Antibody variants against pyocin activator protein PrtN

Target, pyocin activator protein PrtN: MQPVLMEKIMNTLFLLMAEFNTPNIELSAVSQKYFGMSPATAEAKANACKLPVPTYRIGTSQKAKRCINIQDLAEYIDKRREEGRAEWEQVRTVKQKDKEHH

Starting antibody Fv, numbered sequentially along each chain: VH: EVQLVESGGGLVQPGGSLRLSCAASGFTLSNYVIHWVRQAPGKGLEWVAYISADAGVTYYADSVKGRFTISADTSKNTAYLQMNSLRAEDTAVYYCARLEVDIEGFSLYFDYWGQGTLVTVSS VL: DIQMTQSPSSLSASVGDRVTITCRASQSVSSWLAWYQQKPGKAPKLLIYSVSTLQSGVPSRFSGSRSGTDFTLTISSLQPEDFATYYCQQFHGGRSTFGQGTKVEIK

Folding the sequences together gives this model.
Amino acid sequence: MQPVLMEKIMNTLFLLMAEFNTPNIELSAVSQKYFGMSPATAEAKANACKLPVPTYRIGTSQKAKRCINIQDLAEYIDKRREEGRAEWEQVRTVKQKDKEHH
Amino acid sequence: EVQLVESGGGLVQPGGSLRLSCAASGFTLSNYVIHWVRQAPGKGLEWVAYISADAGVTYYADSVKGRFTISADTSKNTAYLQMNSLRAEDTAVYYCARLEVDIEGFSLYFDYWGQGTLVTVSS
Amino acid sequence: DIQMTQSPSSLSASVGDRVTITCRASQSVSSWLAWYQQKPGKAPKLLIYSVSTLQSGVPSRFSGSRSGTDFTLTISSLQPEDFATYYCQQFHGGRSTFGQGTKVEIK
């Protein structure tokens, strides 16, 4: 699992680097597309430590934008993909068995 | 051992077509982003296209967009570059290269290259 | 688009010389710069990635550094096998951009 996971993270990581061009991605830039929530909702969940990835601010200003790390986002995406694949494969297996016993 | 081997180069007339192959060994091609980079005789390196077969994503340089198509056959561990409507300016050695990501340095670079295959577009 | 302006375009040097090659980015990105060596008829070979990290098997006479948008490749004592063309490379917006190249020739 680890070698395959490491290789898949590299694909996802490259694609995110091409999209964002920064390791420090503003939370507002990804909240809708990758977390399915408004920027305001994502900010509130981040304040409560309820997002699926850690967040942080760059710099010392209180007005600094909240960011997420590009590698953490890539790992989250790949984890969700693997969960979806496993569920999809299990449903296919049940359908195969039902047809064989028909 | 990681290897990339290009093939399919040759002489073709302007307006013609050619398909290049990049056969990978020592790693699973669909787990990496594969790039094509070309070099005209006596000139520098020019990026052409990339494919992430796992993600189903392709991207092209403006100079070839609409004329070239990059693809992969995961069962053969091979990437392809279909080149249509070829022009004299497409004359080059074509390399395929594997993209590596350095997470700590936030860097992208080509760690393995094929030997190249020559495409000559001439009347 | 990021442009990479490499200088000089060529230079002549003797074995043992210190050689410096500069690559300037039109705008700065973190540490996305790599250096490649290419000999005639051969594929490029990675020397340095992440600005200053030597690839495995690359001699320690090669070094890389950065000052703002200027990136420098240095060969501290040129050897006969170092006569080649050198390219810098970076990514931005999903595009790879190479410098124009610097040919290092024997004097």

All structures here are models, and whether an edit strengthens, weakens or maintains binding is computed rather than measured.

Variant 1. With heavy E100I in CDR-H3 and light W32Y in CDR-L1, computed binding goes up from the start. Heavy I100 lies against target M10 as the glutamate did, and a hydrophobic side chain plausibly suits that methionine better. Light Y32 grazes target N21 and T22, where the tryptophan had no stable contact. Nearby, heavy Y32 gains target M10, heavy V101 gains F14, and heavy I103 takes over I70 from heavy F106. Neither edit can be credited alone, and both enter the running best.

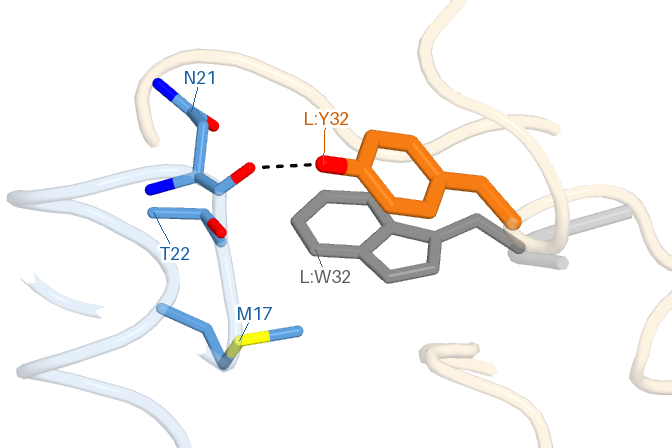
Light W32Y beside target M17, N21 and T22, with the old side chain gray, the new one orange and target residues blue. Dashes in these pictures mark polar contacts in a single prediction; the text counts only contacts that most of the models share.

Variant 2. Heavy Y32W, in CDR-H1, is predicted to be harmful. The tryptophan keeps the tyrosine's contacts with target E7 and M10 and even adds a hydrogen bond to E7, so the contacts do not explain the drop. The tyrosine stays.

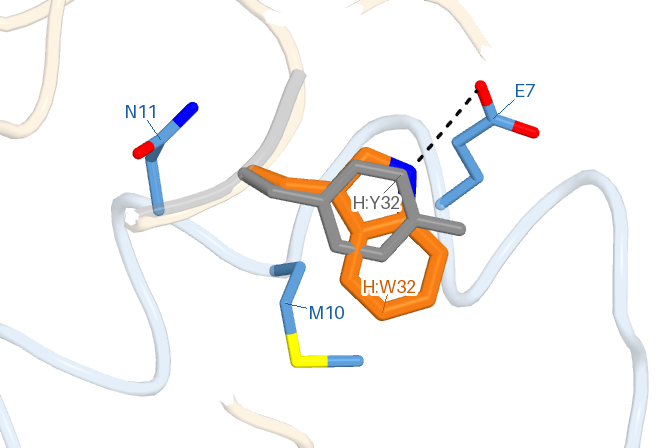
Heavy Y32W with target E7, M10 and N11.

Variant 3. Heavy A55Y, in CDR-H2, sends computed binding sharply up. The alanine only brushed target L15, whereas the tyrosine rests against N11, T12, L15 and R81 and hydrogen-bonds to T12. A broad ring with a polar tip seems well matched to this mix of greasy and polar side chains. The edit joins the running best.

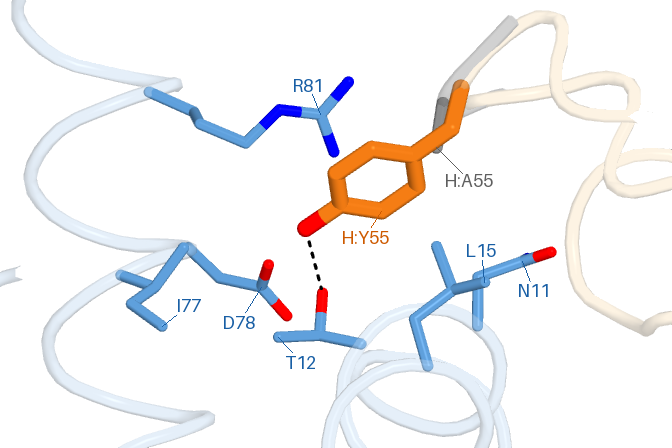
Heavy A55Y with target N11, T12, L15, I77, D78 and R81.

Variant 4. Heavy Y55G is predicted to be very harmful. The complex cannot be modelled reliably, so the new contacts are unknown. Glycine has nothing to replace the ring's contacts or its bond to target T12, and it may also loosen the loop. The running best is unchanged.

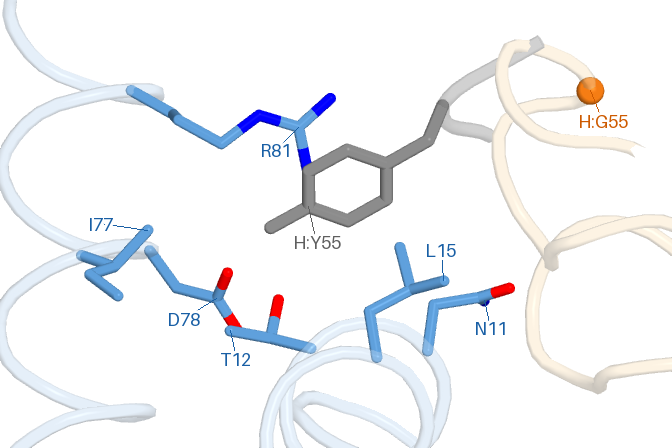
Heavy Y55G laid onto the earlier pose, with target N11, T12, L15, I77, D78 and R81.

Variant 5. For heavy Y55F, computed binding goes down. Phenylalanine still meets target N11, T12, L15 and R81, but cannot hydrogen-bond to T12. Since the two side chains differ only by the hydroxyl, that bond probably accounts for part of tyrosine's advantage. Heavy Y55 is retained.

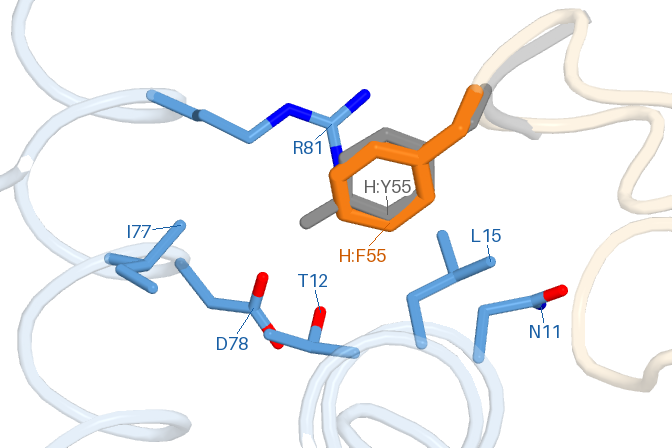
Heavy Y55F with target N11, T12, L15, I77, D78 and R81.

Variant 6. Heavy S30P in CDR-H1, together with heavy Y55M, is predicted to be harmful. Proline preserves the backbone hydrogen bond from position 30 to target N11. Methionine reaches target L15 and R81 but gives up the tyrosine's contacts with N11 and T12. The visible loss is at position 55, though this pairing cannot separate the edits. Neither is kept.

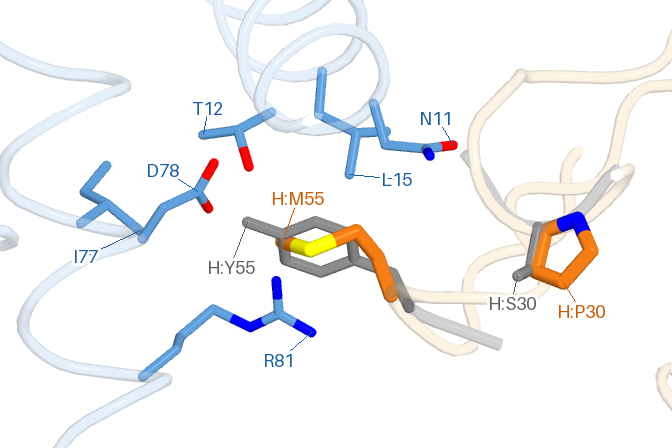
Heavy Y55M and S30P with target N11, T12, L15, I77, D78 and R81.

Variant 7. Light G93F, in CDR-L3, is predicted to be helpful. The glycine offered only a backbone hydrogen bond to target N21. Phenylalanine keeps that bond and spreads over A18, E19, F20 and N21, where a target helix runs into a loop. Light H92 trades its packing against N21 for a hydrogen bond, and light F91 loses target A18. The extra surface covered by the ring likely outweighs that loss, and the edit enters the running best.

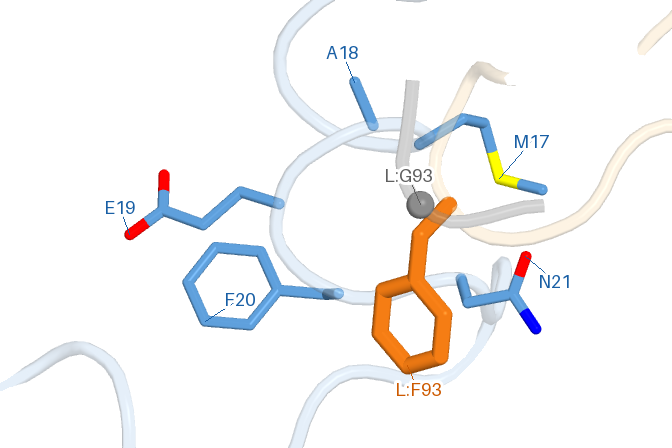
Light G93F with target M17, A18, E19, F20 and N21.

Variant 8. When heavy V101S and F106S are combined in CDR-H3, computed binding goes steeply down. Heavy V101 sat against target M10, L13 and F14, while its replacement only skims M10 and L13. Heavy S106 loses the phenylalanine's contact with target P23. Heavy I103 also leaves target L13, light F93 leaves A18, and light H92 loses its bond to N21. New hydrogen bonds, from heavy N31 to target E7 and from the heavy I103 backbone to Q71, do not compensate. Small polar side chains seem a poor match for this hydrophobic surface, although each edit's share is unknown. Both are dropped.

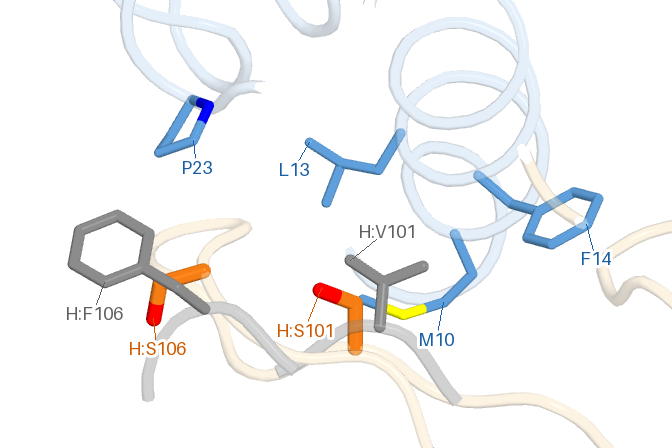
Heavy V101S and F106S with target M10, L13, F14 and P23.

Variant 9. Heavy Y55M on its own is predicted to be harmful. Methionine again touches target L15 and R81 while losing N11 and T12, hydrogen bond included. This loss could suffice to explain variant 6, leaving the effect of heavy S30P unsettled. The running best stands.

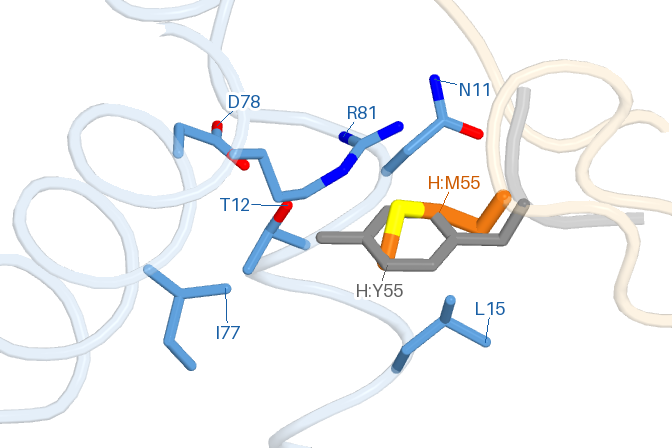
Heavy Y55M with target N11, T12, L15, I77, D78 and R81.

Variant 10. Computed binding goes down with heavy Y55I. Isoleucine holds on to target N11 and L15 but misses T12 and R81, and a hydrogen bond gained between heavy N31 and target E7 does not make up for it. Hydrophobic bulk apparently cannot replace tyrosine's reach and hydroxyl, so the tyrosine stays.

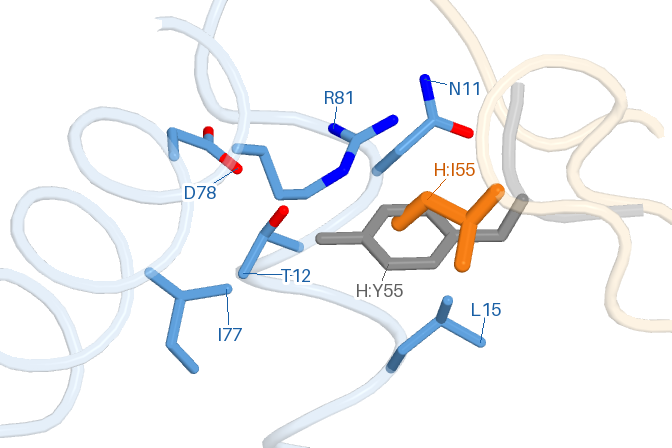
Heavy Y55I with target N11, T12, L15, I77, D78 and R81.

Variant 11. Heavy D54Q, in CDR-H2, is predicted to be strongly harmful. The aspartate formed a salt bridge with target R81, which the longer, neutral glutamine cannot reproduce. No dependable model of the complex emerges, so the lost charge pair is a likely cause rather than a demonstrated one. Heavy D54 is retained.

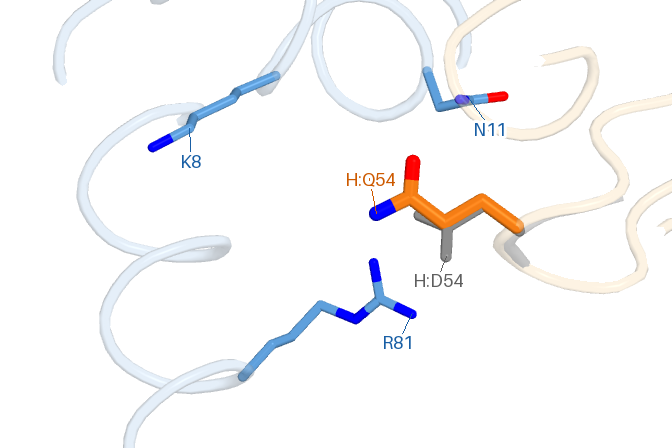
Heavy D54Q laid onto the earlier pose, with target K8, N11 and R81.

Variant 12. Heavy Y55G, now in a design carrying light F93, takes computed binding far down. As in variant 4, the antibody's placement is uncertain. The added light-chain contacts apparently cannot offset removing the ring from target N11, T12, L15 and R81. The edit is discarded.

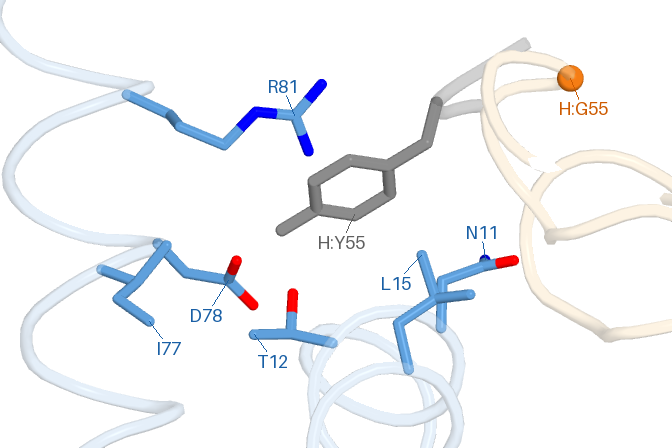
Heavy Y55G laid onto the earlier pose, with target N11, T12, L15, I77, D78 and R81.

Variant 13. Pairing heavy Y55G with heavy I103V in CDR-H3 is predicted to be very harmful. Valine shortens a side chain that lay against target L13, but the model is too uncertain to show whether that contact survives. Heavy Y55G alone gives a similarly large drop, so little can be inferred about the valine. Neither edit is carried forward.

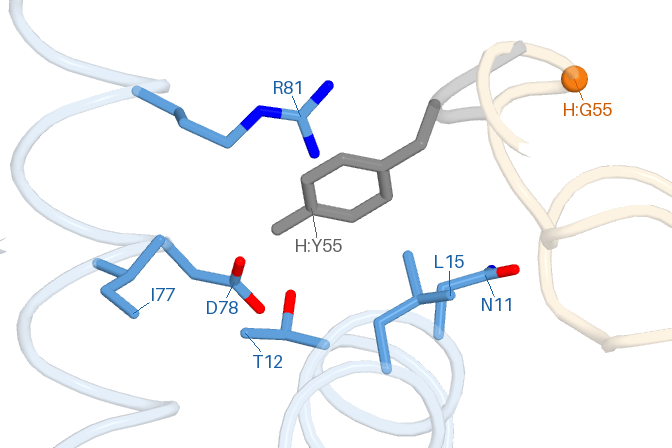
Heavy Y55G laid onto the earlier pose, with target N11, T12, L15, I77, D78 and R81.

Variant 14. Heavy F106I is predicted to be harmless, with computed binding about level. Isoleucine keeps the phenylalanine's contact with target P23 and adds M17. An aromatic ring therefore seems unnecessary when another hydrophobic side chain takes its place. With no clear gain, the running best keeps heavy F106.

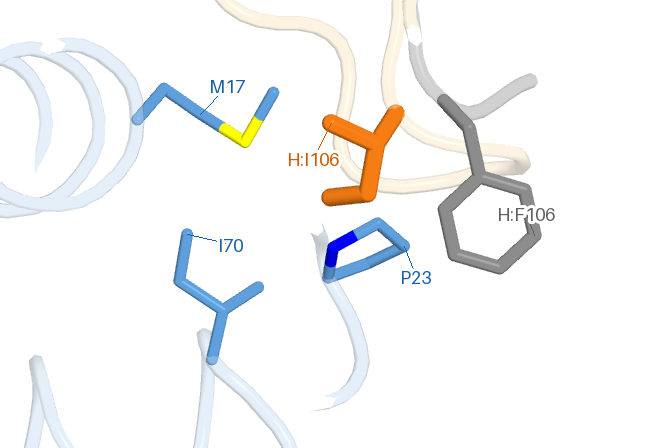
Heavy F106I with target M17, P23 and I70.

Variant 15. With heavy Y50F, in CDR-H2, computed binding holds roughly steady. The ring still lies against target F14 and now touches L15 too. Unlike heavy Y55, this tyrosine made no hydrogen bond to the target, which may be why its hydroxyl is dispensable. The edit is not adopted.

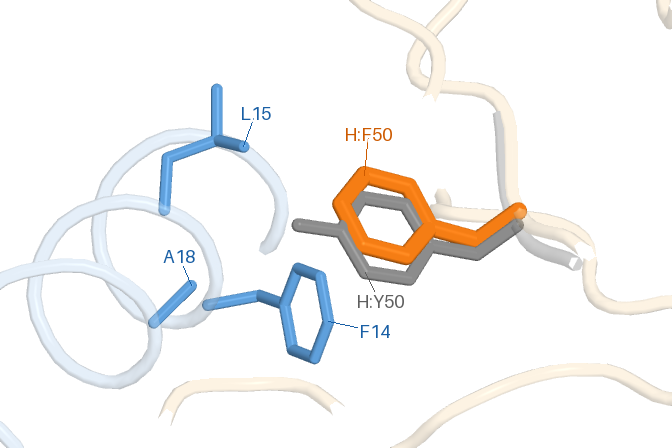
Heavy Y50F with target F14, L15 and A18.

Variant 16. Heavy I100A brings computed binding down by a wide margin. The isoleucine rested against target M10, and the alanine variant yields no trustworthy arrangement of the complex. Both glutamate and isoleucine reached M10, so alanine may simply be too short to cover it or to support CDR-H3. Heavy I100 stays.

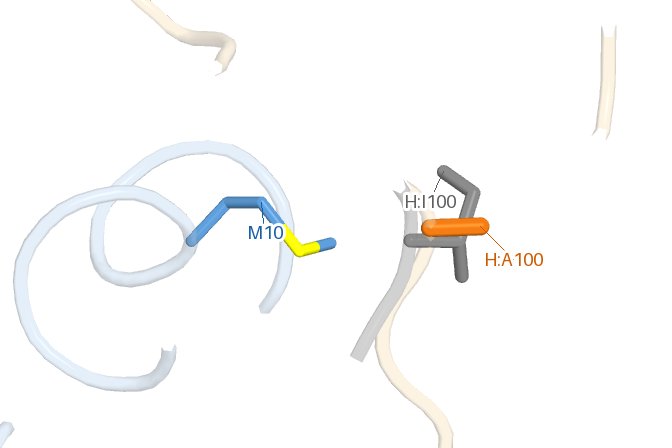
Heavy I100A laid onto the earlier pose, with target M10.

The best design overall is variant 7, carrying heavy A55Y and E100I with light W32Y and G93F. Its computed binding is far above that of the start, and its interface is modelled with confidence.

Final sequence: VH: EVQLVESGGGLVQPGGSLRLSCAASGFTLSNYVIHWVRQAPGKGLEWVAYISADYGVTYYADSVKGRFTISADTSKNTAYLQMNSLRAEDTAVYYCARLIVDIEGFSLYFDYWGQGTLVTVSS VL: DIQMTQSPSSLSASVGDRVTITCRASQSVSSYLAWYQQKPGKAPKLLIYSVSTLQSGVPSRFSGSRSGTDFTLTISSLQPEDFATYYCQQFHFGRSTFGQGTKVEIK

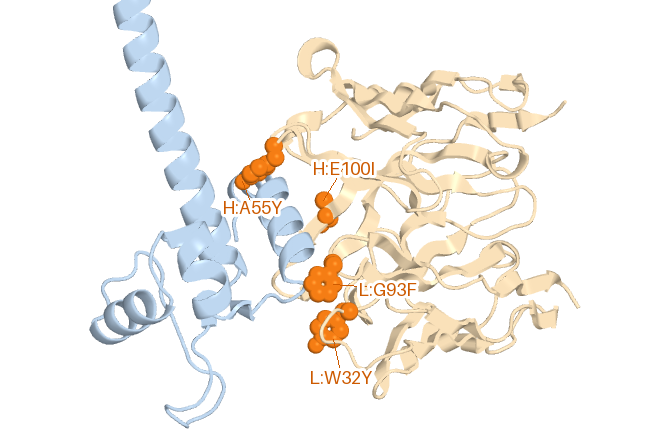
The whole final complex, with the target pale blue, the binder pale orange and side chains that differ from the start as orange spheres.

The predictions favor a hydrophobic cover over target M10, L13, F14 and M17. CDR-H3 supplies much of it through heavy L99, I100, V101, I103 and L108, while heavy V33, H35 and Y50 and light F91 help surround target F14. Along the same helix, heavy Y32 meets target E7 and M10, and target N11 takes hydrogen bonds from heavy S52 and the backbone of heavy S30 and N31.

The clearest preferences lie in CDR-H2: aspartate at heavy 54 to pair with target R81, and tyrosine at heavy 55, with its ring against L15 and R81 and its hydroxyl available to T12. On the light chain, phenylalanine at 93 is favored for covering target A18 through N21. There is some latitude at heavy 50, which accepts tyrosine or phenylalanine, and at heavy 106, which accepts phenylalanine or isoleucine.

The predictions argue most strongly against glycine or alanine at heavy 55, alanine at heavy 100, neutral glutamine at heavy 54, and serines at heavy 101 and 106 together. They also disfavor phenylalanine, methionine or isoleucine in place of heavy Y55, and tryptophan at heavy 32, where an added hydrogen bond does not translate into better computed binding.